# Shaping a nanobody against a winged helix protein

Our target is a LACTB2 winged helix domain-containing protein from Rhodobacterales, possibly just one domain of it.

Target sequence: MQEKSIINALLHVRAQIIRDRLDGLDHVNALLVARGVVPEAQHVPRKLAQRRDTARLALDALRSGPKRSSEVAAHAMAAAGLSEQKAKAIMYQALYNLHRRGLVAQDGKVWRLSSDKVAA

The binder is a 119-residue nanobody, numbered sequentially rather than by an antibody scheme.

Starting design: EVQLLESGGGLVQPGGSLRLSCAASGRTSGIVPMAWFRQAPGKERELVSEIGFDGGTNYADSVKGRFTISRDNSKNTLYLQMNSLKPEDTAVYYCNAGAFENDRLNEYWGQGTLVTVSS

Structure prediction before any mutation:
Amino acid sequence: MQEKSIINALLHVRAQIIRDRLDGLDHVNALLVARGVVPEAQHVPRKLAQRRDTARLALDALRSGPKRSSEVAAHAMAAAGLSEQKAKAIMYQALYNLHRRGLVAQDGKVWRLSSDKVAA
Amino acid sequence: EVQLLESGGGLVQPGGSLRLSCAASGRTSGIVPMAWFRQAPGKERELVSEIGFDGGTNYADSVKGRFTISRDNSKNTLYLQMNSLKPEDTAVYYCNAGAFENDRLNEYWGQGTLVTVSS
């Protein structure tokens, strides 16, 4: 009885952390694993923000200078709390869209702002 | 290199539906973003819809609620379901993909497939 109740409470707290974007997901997952419960892969609501929001995040990453696409993704991980896979997915999409619009350019493996087109 | 092969275009009456497909082949492991563009006669090419590797989607305002983009990452195939078609949807539709290969974006385009919406 108590072990089931503890697991259920941890699952409830986990759901609240995900829903409300609170800290502690790694800790509650570790507690579940310690009790022999593999946490279900949870679809965290990582809002794929409007295109302008993801574009802004990628542009913000490049304001400090040229970066590799993997470094733009790392910026998104830190700034928006995204997993590596999600950060790569949305930042590569954003770089692609910005490149198509002429707002960023690549030189080999390095991405940079296109100074003539990033006035706004 | 990535090659994009499109299919599904044709002539359809207003209110009708078409489904476009775009099969990606070659070095597909780095494909992340895929998109549909269109170019109507006398107009500039415009983005219709885009989809990220994790399934996140965006649509041009003119097609929201009528068009649905999807992709099958296991087959590297992009789809566009077009419903409630209107004469202004008449255009050549292009498949587009970005592939990040060792931090470098390479861009690929399909040949285009014609969609004509006419009574």

The target's site includes helical residues R51, S69, S70, Y92, Q93, L95, Y96, N97, H99 and R100, strand residues Q106 and W111, and loop residues R68, G108 and K109. Every structure and outcome here is a computational prediction, with no experiment behind it.

Each step changes the incumbent, our best design so far. Replacements are always in the binder.

## N102E

We begin in CDR3, where N102 only grazes target K109. Here's my read on N102E: probably no real difference in predicted affinity. The glutamate forms a salt bridge with K109 and the pose shifts, but an exposed charge pair may earn little against water. We keep the starting design.

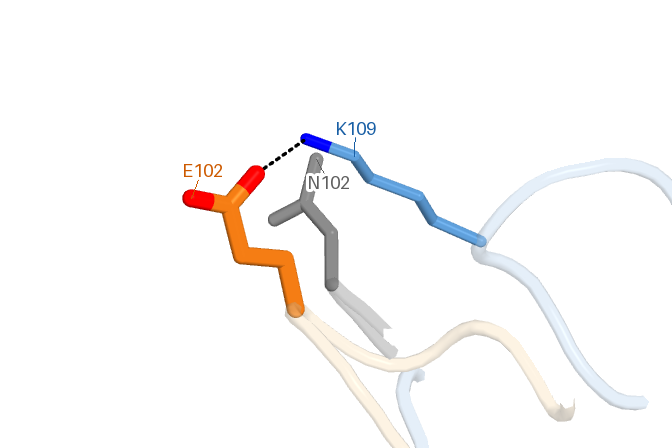
N102E beside target K109, with the old side chain gray, the new one orange and target residues blue. In every panel, a dashed line is a polar contact in that particular model; only those that persist from model to model count as bonds in the text.

## G98H

Also in CDR3, G98 makes faint contact with target Y96. The G98H variant looks like a better binder in the prediction, and becomes the incumbent. Histidine packs against Y96, the pose shifts, and binder E50 gains a hydrogen bond to that tyrosine. The ring plausibly fills space that glycine left empty.

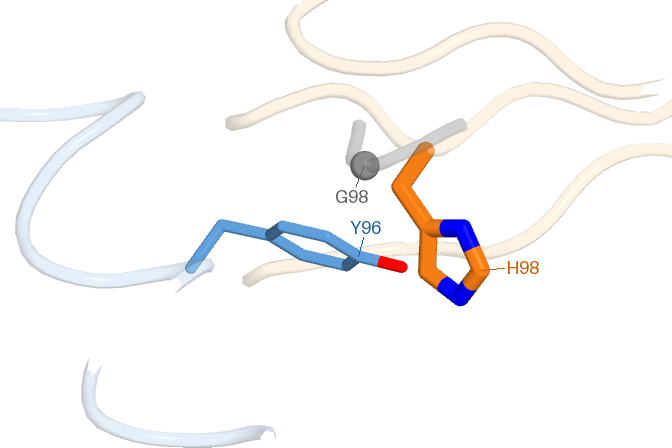
G98H with target Y96.

## N58K

Over in CDR2, N58 has no lasting contact with the target. The N58K variant is predicted to be as good a binder as the incumbent, which stays. The lysine lands near target R100, positive beside positive, but may be flexible enough to escape much repulsion.

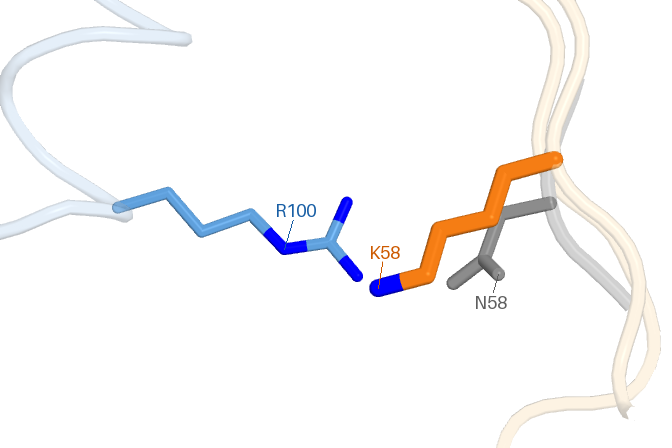
N58K with target R100.

## F53L + R104W

F53 in CDR2 rests on target A89 and hydrogen-bonds through its backbone to Q93, while R104 in CDR3 lies against target K109. Under F53L + R104W, predicted binding is worse, so we keep neither. Leucine retains both contacts, and tryptophan packs on target G108 as well as K109. These contacts don't explain the loss, and we can't assign it to either replacement.

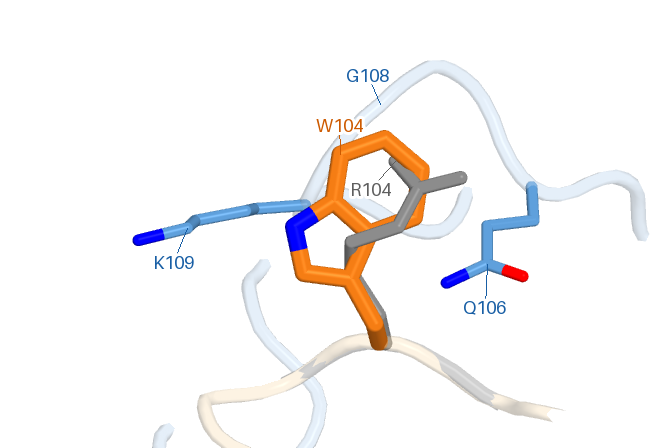
R104W with target Q106, G108 and K109.

## G56S + F100D

G56 in CDR2 brushes target R51, and F100 in CDR3 nestles among target S69, Y92, L95 and W111. The G56S + F100D mutant should, by prediction, bind far less avidly than the incumbent, and is dropped. No reliable bound arrangement emerges. I suspect the charge placed in a largely hydrophobic pocket, though this step cannot separate the two replacements.

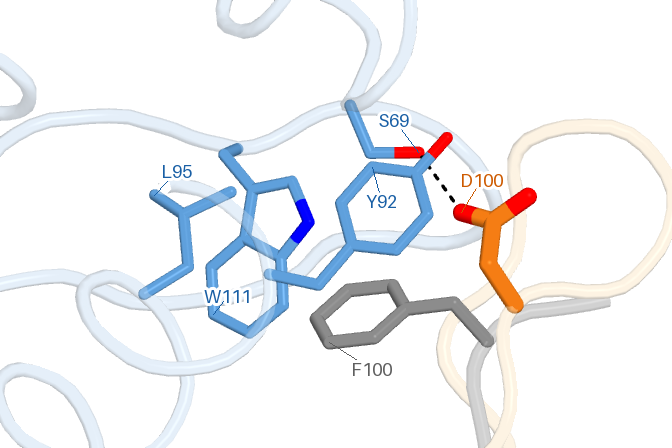
F100D with target S69, Y92, L95 and W111.

## V32N

In CDR1, V32 packs against target Y92 and Q93. Here's my read on V32N: probably a loss in predicted affinity, so valine stays. Asparagine finds no steady partner. Binder F53 trades target A89 for Q93, binder D54 loses its salt bridge to target R51, and binder D103 loses a hydrogen bond to the target's S69 backbone. A small nonpolar side chain here seems to help seat the other loops.

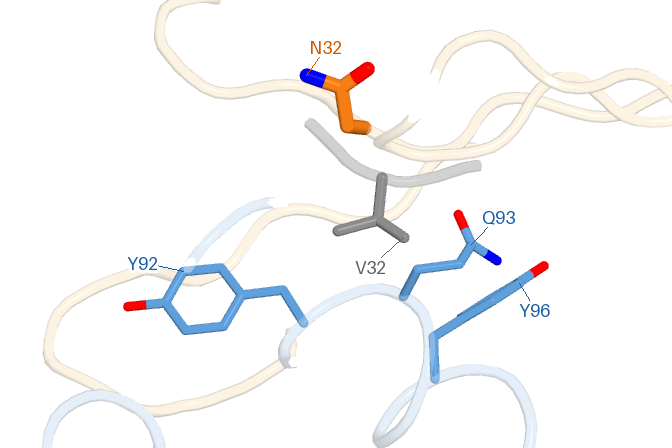
V32N with target Y92, Q93 and Y96.

## D103I

D103 in CDR3 is well connected. It packs on target R68 and K109, forms a salt bridge with R68, and hydrogen-bonds to the side chains and backbones of S69 and S70. The D103I variant looks like a far worse binder in the model, and we discard it. Its placement on the target becomes uncertain, probably because isoleucine offers neither the charge nor the hydrogen-bond acceptors that this network needs.

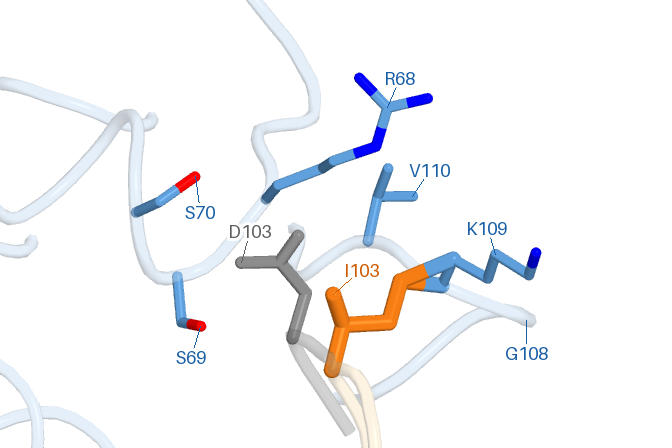
D103I with target R68, S69, S70, G108, K109 and V110.

## N58M

Back to CDR2, where N58 still lacks a steady partner. The N58M variant is computed to bind about as well as the incumbent, so asparagine remains. Methionine just reaches target R100. With lysine also neutral, this position seems peripheral.

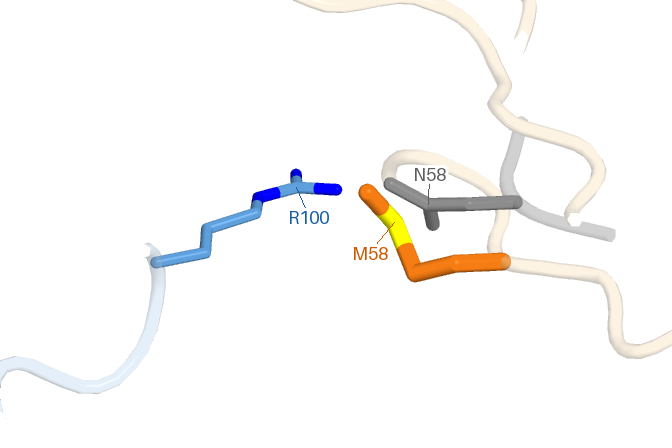
N58M with target R100.

## D54N + L105V

D54 in CDR2 forms a salt bridge with target R51 and packs on Q93, while L105 in CDR3 leans on target Y96 and W111. Under D54N + L105V, predicted binding is far worse, and the pair is rejected. The model cannot settle on a complex. Asparagine removes a charge and valine shortens a hydrophobic reach, and either or both could be responsible.

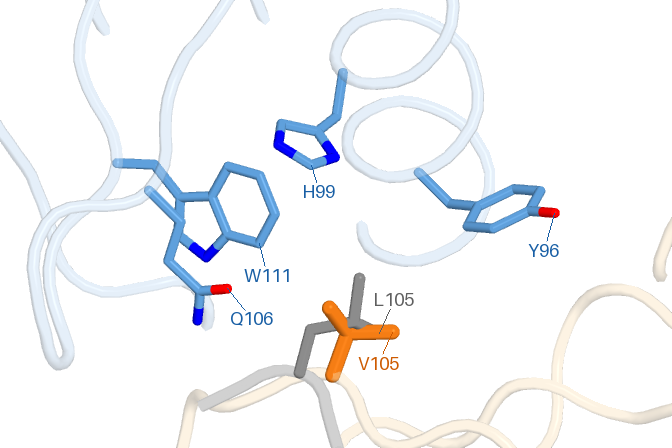
L105V with target Y96, H99, Q106 and W111.

## G56D + F100L

Again we take G56, at the edge of target R51, and F100, in its pocket of target S69, Y92, L95 and W111. The G56D + F100L mutant is expected to bind far less avidly, so the incumbent holds. There is no trustworthy pose to inspect. Leucine is hydrophobic but may not fill the space as a flat ring does, although the new aspartate could also contribute.

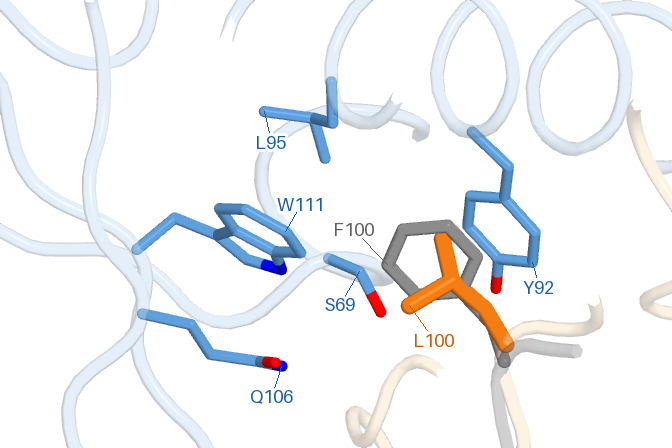
F100L with target S69, Y92, L95, Q106 and W111.

## R104G

Now R104 changes alone, starting from its contact with target K109. Here's my read on R104G: probably a loss in modelled affinity, so arginine stays. Glycine only skims target Q106 and K109, though binder N102 gains a backbone hydrogen bond to K109. Lost packing or a floppier CDR3 could account for the result.

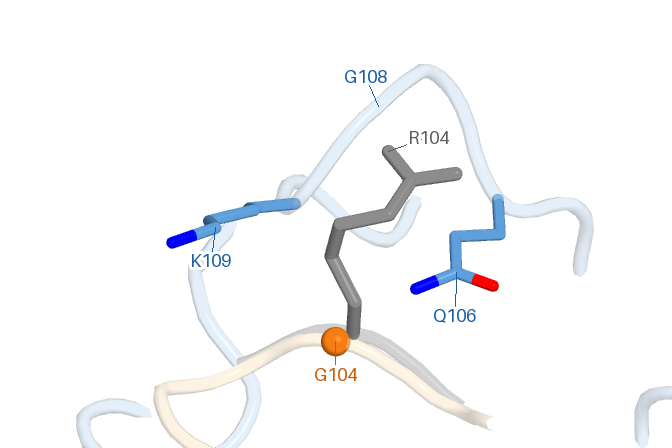
R104G with target Q106, G108 and K109.

## P33N

P33 in CDR1 sits against target Y96. The P33N variant looks like a better binder in the prediction, and we carry it forward alongside G98H. Asparagine keeps the packing and adds a hydrogen bond to Y96, while binder E50 loses its own bond to that residue. Asparagine may simply be the better-placed partner for the tyrosine.

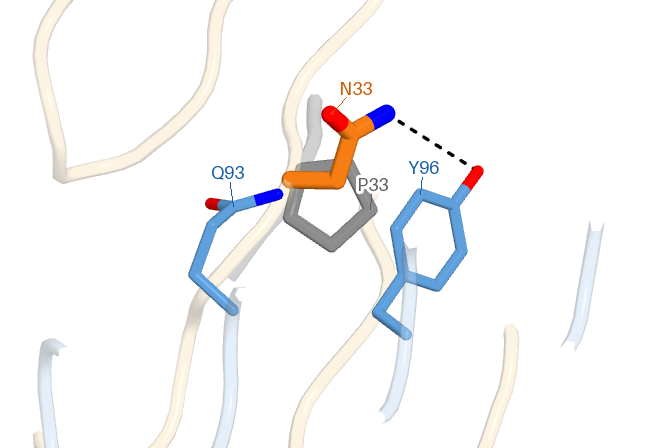
P33N with target Q93 and Y96.

## G56W

G56, still hardly in contact with target R51, now becomes tryptophan. The G56W variant is predicted to match the incumbent, and we don't adopt it. The ring packs on R51, so there is room for bulk, but covering a flexible arginine apparently adds little.

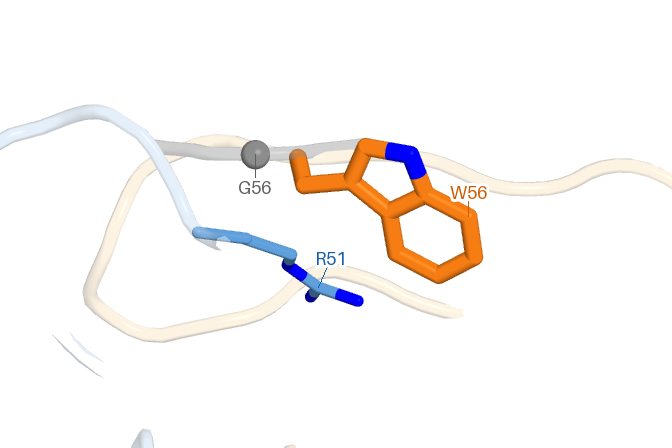
G56W with target R51.

## E50D + F53I

In CDR2, E50 forms a salt bridge with target R100, while F53 has its packing on target A89 and its backbone bond to Q93. Under E50D + F53I, predicted binding is essentially unaffected, and the incumbent stands. The shorter acid still reaches R100. Isoleucine keeps the backbone bond and packs on Q93 instead of A89. Preserving both polar links may be what makes this pair tolerable.

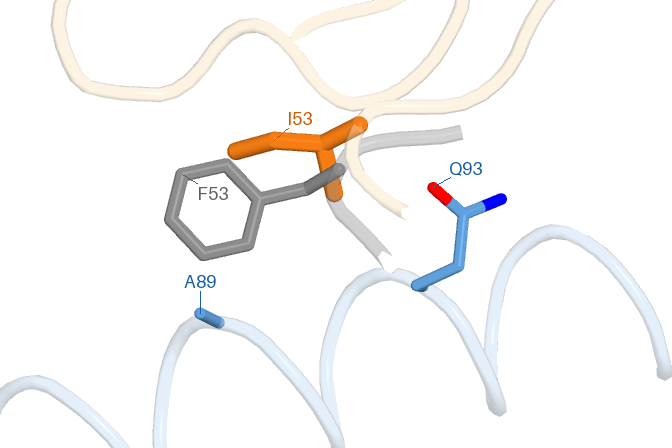
F53I with target A89 and Q93.

## E50L

Next, E50, the salt-bridge partner of target R100, becomes leucine. The E50L mutant should bind far less avidly, according to the model, and is set aside. Leucine makes only glancing contact with target Y96 and R100. Since aspartate was tolerated, the negative charge appears to matter more than the exact length.

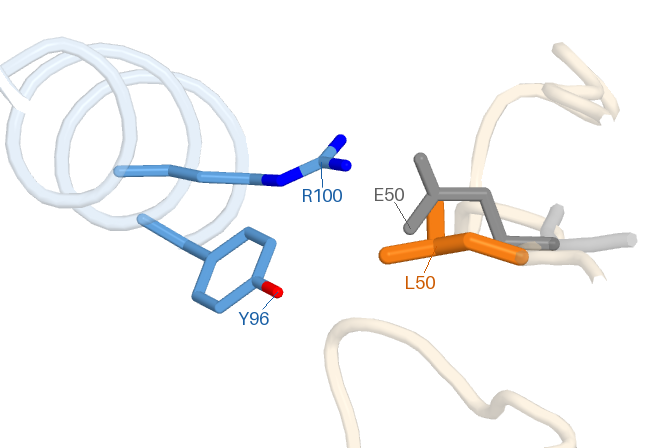
E50L with target Y96 and R100.

## F100Y

This replacement adds a hydroxyl to F100, the ring among target S69, Y92, L95 and W111. Here's my read on F100Y: probably a loss in predicted affinity, so phenylalanine stays. Tyrosine hydrogen-bonds to the Y92 backbone but loses L95. Elsewhere, binder V32 gains a backbone bond to target Q93, binder D103 rearranges against target S69 and S70, and binder F53 and R104 lose packing. The pocket seems to favor a plain ring that can reach L95.

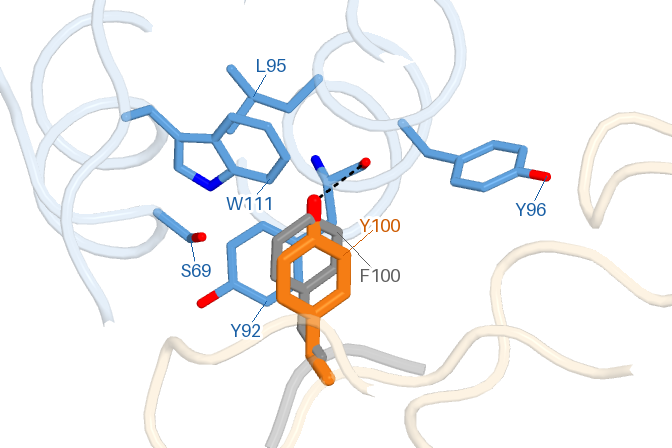
F100Y with target S69, Y92, L95, Y96 and W111.

## G56S + T57I

These are CDR2 neighbors: G56 grazes target R51, and T57 has no consistent contact. The G56S + T57I variant looks like a better binder in the model, and becomes the incumbent. Neither position gains contacts, but binder V32 and D54 each gain a backbone hydrogen bond to target Q93, while binder F53 leaves target A89. The pair may act through loop shape, and neither replacement can take the credit alone. Serine's acceptability here also points to F100D as the likelier cause of that earlier loss.

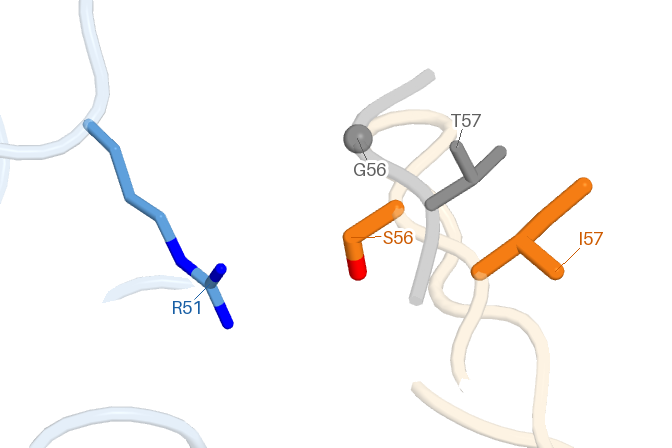
G56S + T57I with target R51.

## S56R

The new S56 in CDR2 only brushes target R51. The S56R variant is predicted to be as good a binder as the incumbent, so serine stays. Arginine packs on R51 and hydrogen-bonds to target N97, but also approaches the positive charge of target R100, which may cancel the benefit.

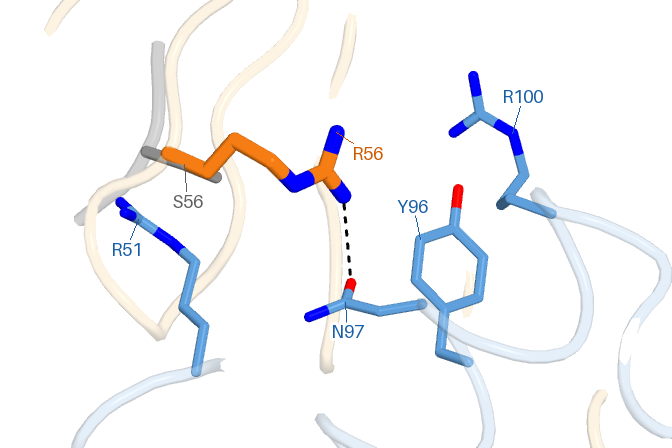
S56R with target R51, Y96, N97 and R100.

## The resulting design

The best design overall carries P33N + G56S + T57I + G98H. It is predicted to bind far better than the starting design, with moderate confidence in the modelled interface.

Final design: EVQLLESGGGLVQPGGSLRLSCAASGRTSGIVNMAWFRQAPGKERELVSEIGFDGSINYADSVKGRFTISRDNSKNTLYLQMNSLKPEDTAVYYCNAHAFENDRLNEYWGQGTLVTVSS

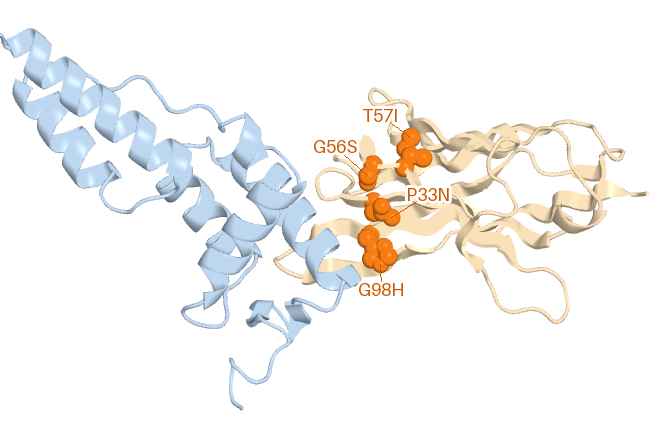
The whole final complex, with the target pale blue, the binder pale orange and side chains that differ from the start as orange spheres.

## What this target wants

The predictions favor three anchors on the binder: phenylalanine at 100 for the pocket around target Y92, L95 and W111, aspartate at 103 for target R68, S69 and S70, and an acid at 50 facing target R100.

Around target Y96, they favor a hydrogen-bonding asparagine at binder position 33 and a histidine ring at 98, with nonpolar V32 alongside. Binder R104 is worth keeping. So are D54 and L105, though they were only changed together. Serine and isoleucine at 56 and 57 are favored as a pair, perhaps for helping the binder's backbone meet target Q93.

The predictions argue against hydrophobic replacements for the anchoring acids, tyrosine or a nonaromatic residue at 100, asparagine at 32, and glycine at 104. They also show no clear reward for extra side-chain contacts at binder positions 56, 58 and 102, so a new contact alone is no reason to keep a replacement.